A lone tryptophan, the largest of the side chains, marks the binding site on this HTH marR-type domain-containing protein from Actinomycetes. Around it lies a mostly helical surface of nonpolar residues mixed with charged ones. Every structure and binding effect described here is predicted by computer, not measured.

Target sequence: MSKQSAGVLVDQLERLGYVRRVPDPVDGRARLIVIEQRGRRAVEVVAATLGEILSEWKAYLGTRNFALLQQILEQLREITDPYAR

Starting binder, a 94-residue minibinder: EALAYILSRAFERLAKTSPELFRLLMREIKRRAKRNGSEDDFKFTFSRFASRAEESGDTKAYRFFDRLARAFLTDDDDDDDDDDIEEAAAALAA

Computed backbone of the complex, before any changes:
Amino acid sequence: MSKQSAGVLVDQLERLGYVRRVPDPVDGRARLIVIEQRGRRAVEVVAATLGEILSEWKAYLGTRNFALLQQILEQLREITDPYAR
Amino acid sequence: EALAYILSRAFERLAKTSPELFRLLMREIKRRAKRNGSEDDFKFTFSRFASRAEESGDTKAYRFFDRLARAFLTDDDDDDDDDDIEEAAAALAA
């Protein structure tokens, strides 16, 4: 069972309704973390926010400059991230 | 799920290739999350990415996402959030 070093963080997420701890049905002494509906939707909120920012940056920079920015970042990734390819 | 994986890779790649652009993006994300009341959605999402990285043994990615998740704690000041973002980027650069 994977645990982050801060059990306080998991407790906070449970209080906020993102996850719930339940007994492991195979081993009743173990705990499983189950993602609640709010947690399943959280990734979509993150994606939507990122999309809004990128749309605004594209509108400000123009399509050509935005595409150039993306191309430059791709080229730099090839130099700095051996796992990119 | 595919969306979660794609997002996690995008954040890692941006922080590695352009730390200044990454800081700019994270500042905008934080500002909008505060405005929209969605800071906890970001905290949970980054915490989920950290857990996935830990399970795969990727210690650098774990530290990166763990620091990002902490930057969205609602009981911290904005100044502390900026420090956490900088530390997360530095963890990947090391």

At the outset, the binder's first helix lies against target V43, V46 and A47. Its second helix covers target I53 and the tryptophan, W57, while its third places F44 among target L13, Y18, V19 and I35. Each variant carries one or more substitutions in the binder and is compared with the reference, the best design up to that point.

## Variant 1: L3P, L25I and A90R

Taken together, L3P, L25I and A90R appear to favor binding in the prediction. Binder L3, in the first helix, touched target V43, E44 and A47, whereas proline makes no lasting contact. In the second helix, L25 reached target L50, I53 and W57, and isoleucine keeps only W57. Near the binder's far end, R90 meets target Y83, which alanine did not.

Elsewhere, binder F11 gains target L50, binder L24 gains W57, and binder S18 forms a hydrogen bond to Q70. These gains may outweigh the losses, though no single substitution can be credited. All three are carried forward as the new reference.

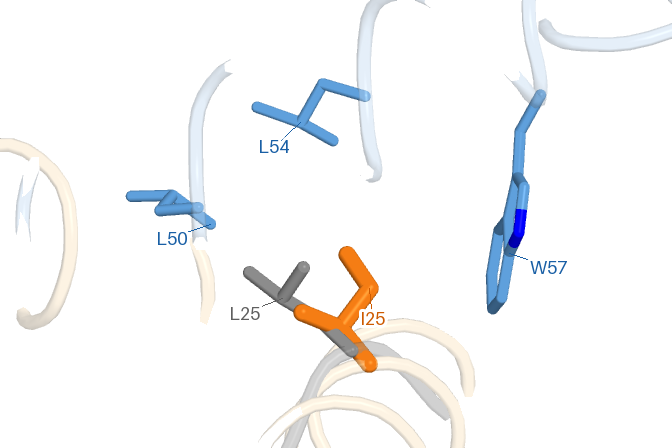
L25I near target L50, L54 and W57, with the old binder laid onto the new pose; in the close-ups, the old side chain is gray, the new one orange and the target's residues blue. Throughout, dashed lines are the polar contacts of just the one model drawn; the text counts only contacts that most of the models share.

## Variant 2: T17K and I29M

With T17K and I29M, the predicted affinity is essentially unaltered. Binder position 17, at the end of the first helix, only grazes target E74 as either threonine or lysine. In the second helix, I29 rests against target I53, and the longer methionine also reaches T49 and L50. The added contact may be offset by the cost of ordering a flexible side chain. The reference stays.

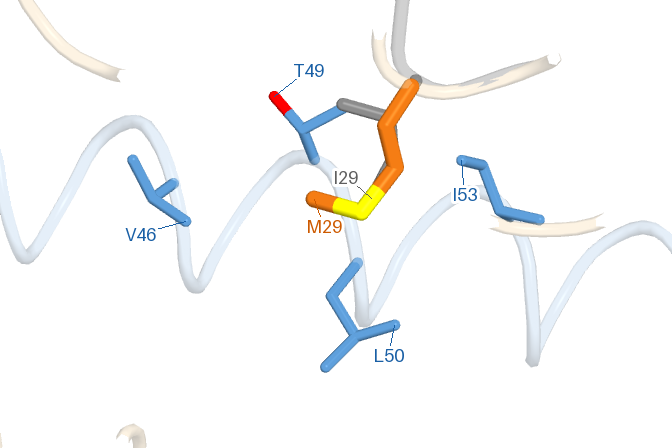
I29M with target V46, T49, L50 and I53.

## Variant 3: L24M

Against the reference, L24M likely ties on predicted binding. Leucine at this second-helix position touches target W57 and L73, and methionine retains only W57. Both are nonpolar and similar in size, which may be enough to keep the tryptophan covered. Leucine stays.

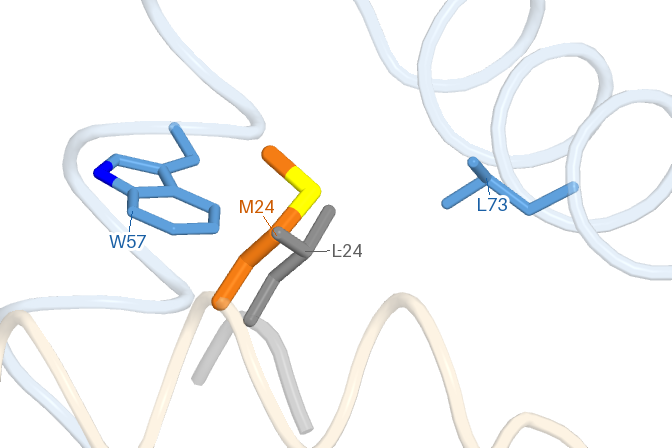
L24M beside target W57 and L73.

## Variant 4: L7Y, R32H and F44L

The binder bearing L7Y, R32H and F44L is predicted to stick far worse than the reference. No reliable bound arrangement emerges, so only the old contacts can be described. Binder L7 lay against target V46 and A47, R32 formed a salt bridge with target E56, and F44 filled the hollow around target L13, Y18 and V19.

Tyrosine may crowd the first site, histidine is shorter than arginine and mostly uncharged, and leucine offers less surface than phenylalanine. Any of these could contribute, and all are discarded.

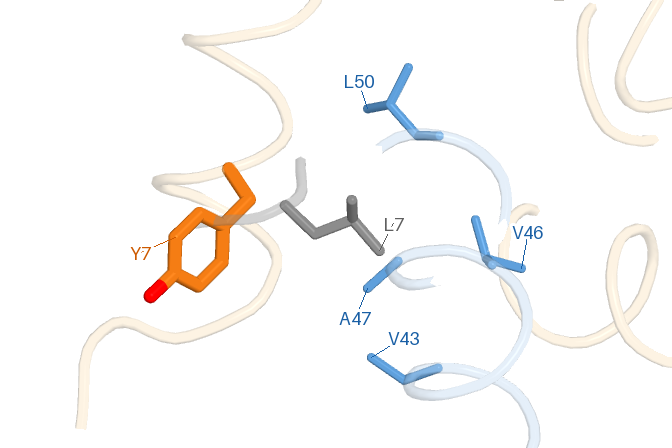
L7Y near target V43, V46, A47 and L50, with the variant laid onto the earlier design's pose.

## Variant 5: R32A and A93G

The pair R32A and A93G pushes predicted binding sharply downward. Binder R32, in the second helix, laid its long stem against target T49 and I53 while pairing with E56. Alanine keeps only I53. Position 93, in the binder's tail, has no lasting target contact as alanine or glycine.

The binder also shifts, and its A4 and L7 lose their hold on target V43, V46 and A47. The missing salt bridge is the likelier cause, although this pair does not isolate it. Neither substitution is kept.

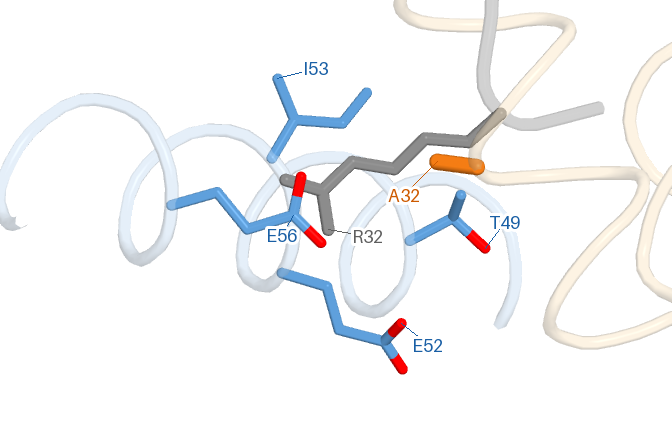
R32A with target T49, E52, I53 and E56.

## Variant 6: E20R and L21F

Under E20R and L21F, the interface is expected to become neither stronger nor weaker. Early in the binder's second helix, arginine removes the possible repulsion between E20 and target D81 and adds a hydrogen bond to T80, but gives up contact with R77. Next door, phenylalanine keeps L21's contacts with target W57, F66, Q70 and L73 and adds L69.

This nonpolar patch seems to have room for a ring. However, the hydrogen bond from binder S18 to target Q70 disappears, and gains and losses may cancel. The reference stands.

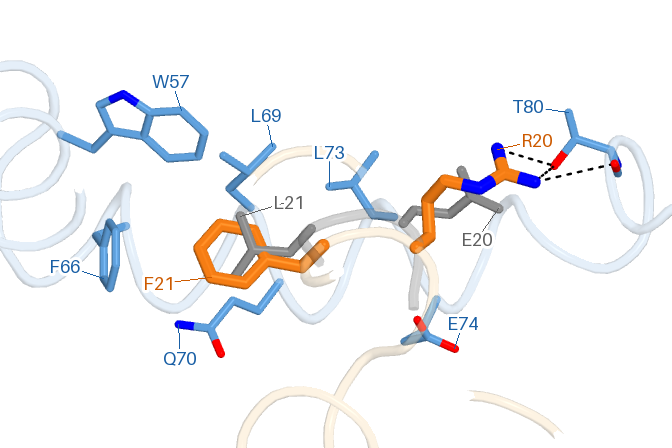
L21F and E20R with target W57, F66, L69, Q70, L73, E74 and T80.

## Variant 7: E28G and D41A

Taken as a pair, E28G and D41A appear to disfavor binding in the model. Binder E28 lay across target I53 and W57, whereas glycine only brushes I53 and tends to loosen a helix. In the third helix, alanine loses D41's side-chain hydrogen bond to target Y18, keeping the backbone bond and the contacts with A42 and V45. Lost surface and a floppier second helix could explain the decline, but the two effects cannot be separated. Both substitutions are dropped.

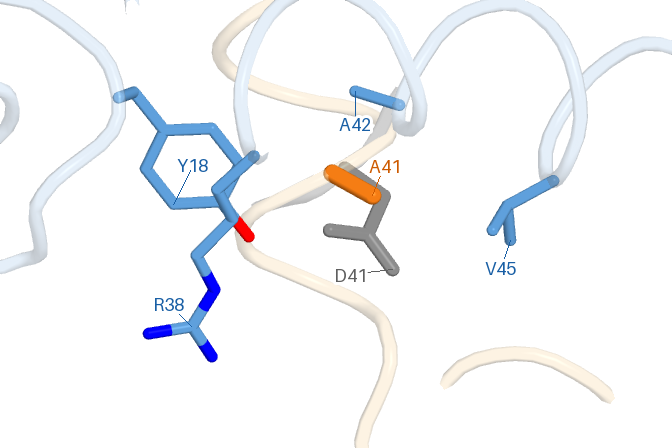
D41A with target Y18, R38, A42 and V45.

## Variant 8: A89I

For A89I, the computed affinity remains in the same class. Alanine at this position in the binder's fifth helix makes no lasting contact, and isoleucine merely skims target R77. A larger nonpolar group probably has little to bury beside a charged residue at the rim. Alanine stays.

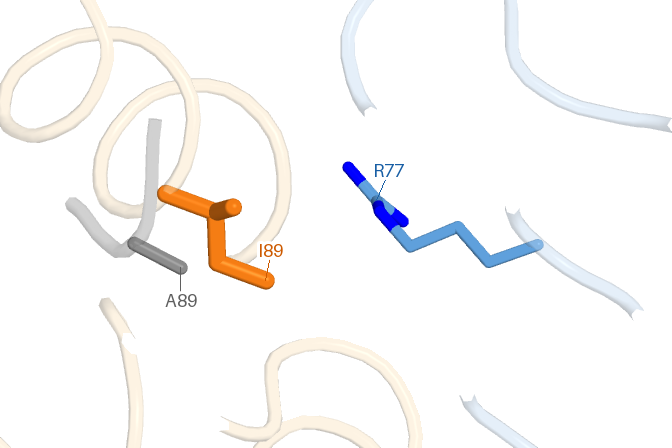
A89I near target R77.

## Variant 9: S18L

Against the reference, S18L likely loses on predicted binding. Serine, in the loop between the binder's first two helices, hydrogen-bonds to target Q70. Leucine cannot do so and leans on L73 instead. The binder moves, and its P19, E20 and L21 lose contact with target R77, L73 and Q70, respectively. In this setting, the bulkier side chain seems to unsettle its neighbors. Serine is retained.

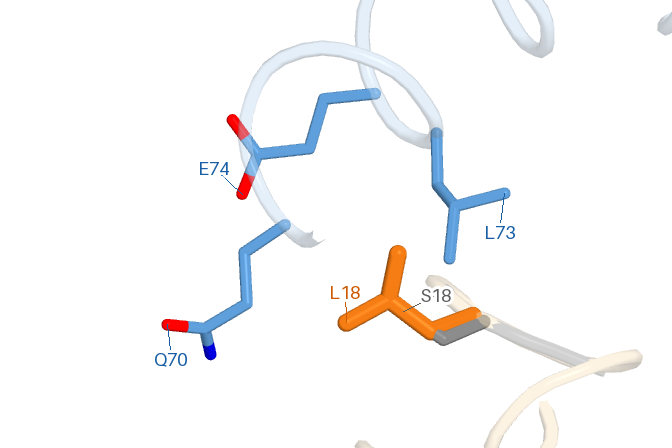
S18L with target Q70, L73 and E74, the old binder laid onto the new pose.

## Variant 10: L7A and L21Q

The binder bearing L7A and L21Q is expected to hold the target less well than the reference. Binder position 7 trades target V46 and A47 for L50. Glutamine at 21 leaves the patch around target W57, F66 and L73 altogether, plausibly because burying a polar amide there is costly. The binder settles differently, bringing its E28 near the like-charged target E56. Either substitution could be responsible, and neither is kept.

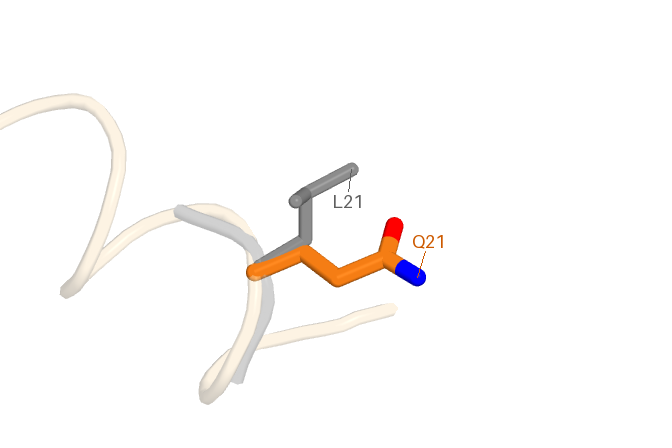
L21Q with the old binder laid onto the new pose, where no target residue is close enough to be drawn.

## Variant 11: K16R, T17K and S18L

Together, K16R, T17K and S18L move predicted binding essentially nowhere. Binder K16 had no lasting contact, while arginine makes a backbone hydrogen bond with target R77. Binder K17 skims target E74, as threonine did, and also R77. Binder L18 again forfeits the hydrogen bond to target Q70, but now nestles against Q70, L73 and E74.

Since S18L alone is unfavorable, its new neighbors appear to compensate for it. The reference is unchanged.

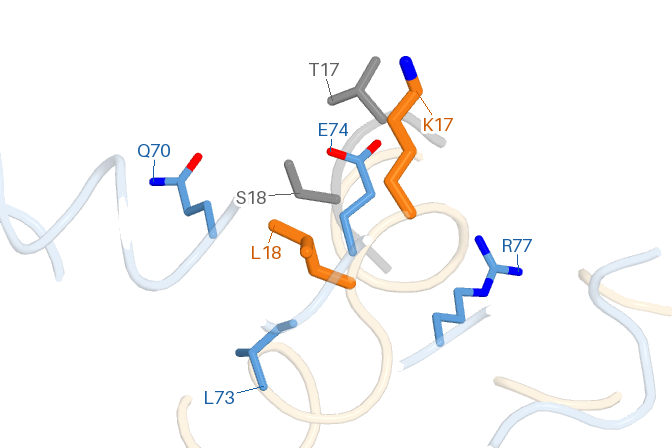
S18L and T17K with target Q70, L73, E74 and R77.

## Variant 12: A10E

Under A10E, the modelled interface is about as strong as before. Alanine in the binder's first helix has no lasting target contact, and glutamate just brushes target L50. Its charge probably stays in water, where it neither finds a partner nor pays for burial. The substitution is not adopted.

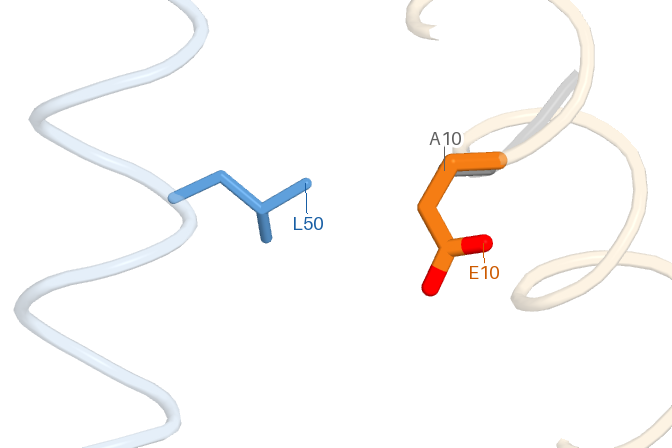
A10E near target L50.

## Variant 13: R48Y

Taken on its own, R48Y is predicted to favor binding. Arginine in the binder's third helix touched target I35, and tyrosine covers both I35 and V19. An uncharged ring plausibly suits these nonpolar strand residues better than a charged group does.

The gain comes even though binder D41 loses its hydrogen bonds to target Y18, suggesting that they are not essential. This variant becomes the reference.

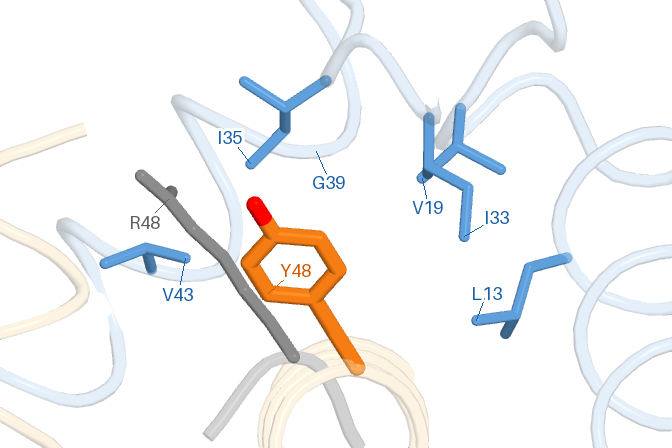
R48Y with target L13, V19, I33, I35, G39 and V43.

## Variant 14: L21M

The expected affinity with L21M is about unchanged. Methionine keeps binder L21's contacts with target W57, F66 and Q70 and adds L69. As with phenylalanine earlier, reaching L69 brings no clear benefit, so the patch seems to accept several large nonpolar shapes. Leucine remains.

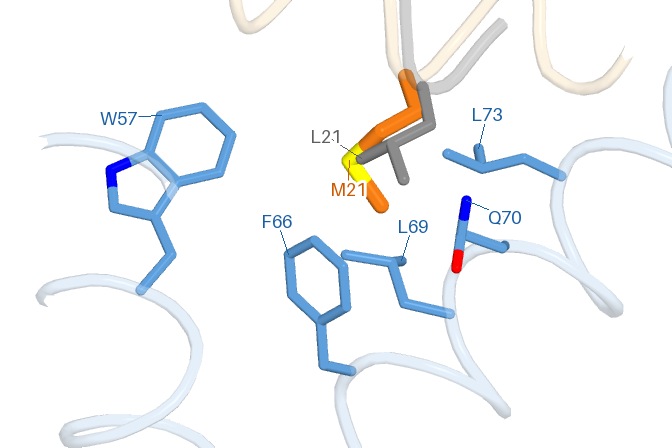
L21M with target W57, F66, L69, Q70 and L73.

## Variant 15: R32F

Against the reference, R32F likely loses on predicted binding, and by a wide margin. Phenylalanine preserves the contacts of binder R32 with target T49 and I53, and it also touches E52 and E56. However, it cannot form the salt bridge, and binder E28 now lies near the like-charged target E56.

This substitution isolates position 32. Together with the histidine and alanine variants, it suggests that bulk cannot replace a positive charge beside these glutamates. Arginine stays.

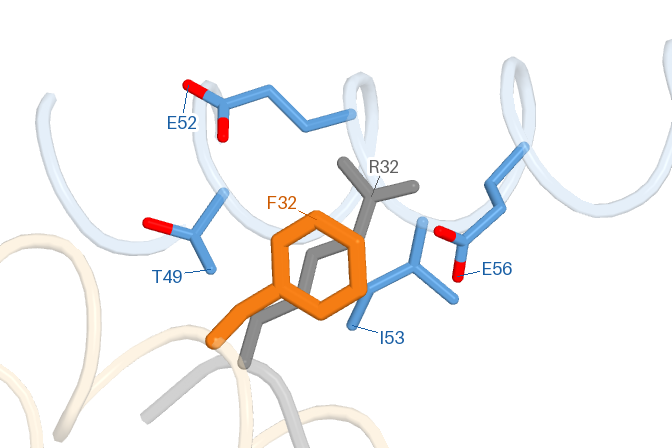
R32F with target T49, E52, I53 and E56.

## Variant 16: T17K and S51I

The binder bearing T17K and S51I is predicted to grip the target better than the reference. Binder position 17 makes no lasting contact before or after. In the third helix, S51 only grazed target L9 and V10, whereas isoleucine sits firmly against both, and binder S47 also gains L9.

Matching a nonpolar side chain to a nonpolar surface is the plausible explanation, but S51I is never tested alone, so a contribution from T17K remains possible. Both are carried forward.

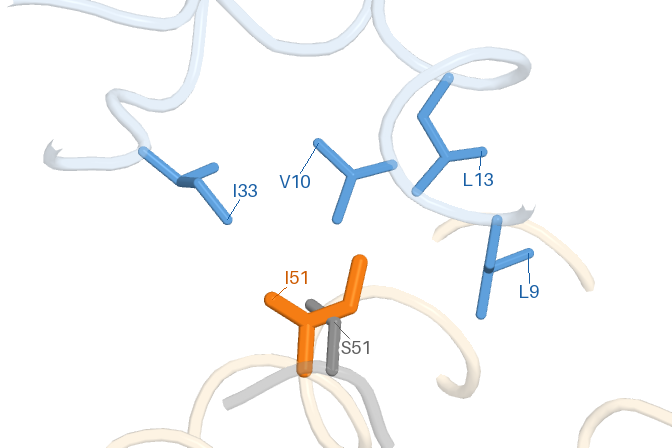
S51I with target L9, V10, L13 and I33.

## The resulting design

Variant 16 is the best overall, combining L3P, T17K, L25I, R48Y, S51I and A90R. It is predicted to bind far better than the starting design, with a confidently modelled interface.

Its sequence: EAPAYILSRAFERLAKKSPELFRLIMREIKRRAKRNGSEDDFKFTFSYFAIRAEESGDTKAYRFFDRLARAFLTDDDDDDDDDDIEEAARALAA

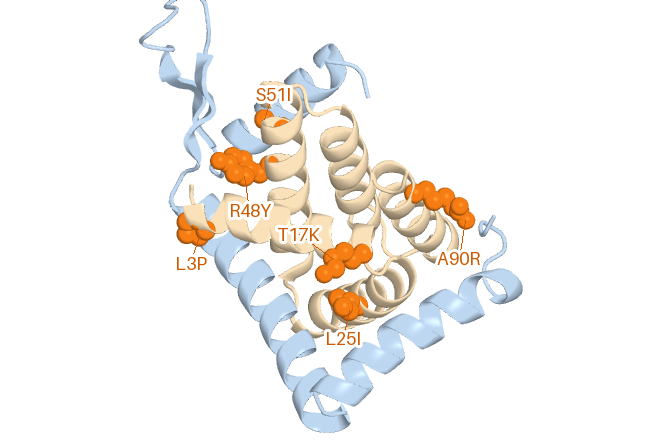
The whole final complex, with the target pale blue, the binder pale orange and the side chains that differ from the start as orange spheres.

## What this target wants

The predictions most clearly favor arginine at binder position 32, where it can cross target T49 and I53 and pair with E56. Around target W57, they favor a large nonpolar residue at binder position 21, with leucine, methionine and phenylalanine all tolerated, supported by L24, I25 and the stem of E28. Binder L7 and F11 cover target V46, A47 and L50.

Along the binder's third helix, the favored design keeps F44 in its hollow, an aromatic ring at 48 against target V19 and I35, and a branched nonpolar residue at 51 against target L9 and V10. A small hydrogen-bonding residue at binder position 18 suits target Q70, unless neighboring changes compensate for its loss.

Above all, the predictions argue against removing the charge at binder position 32. Less certainly, because these changes came in combination, they discourage a polar residue at 21, glycine at 28, and resizing the side chains at 7 or 44. Added bulk or charge at the rim, as at binder positions 89 and 10, brings no predicted benefit.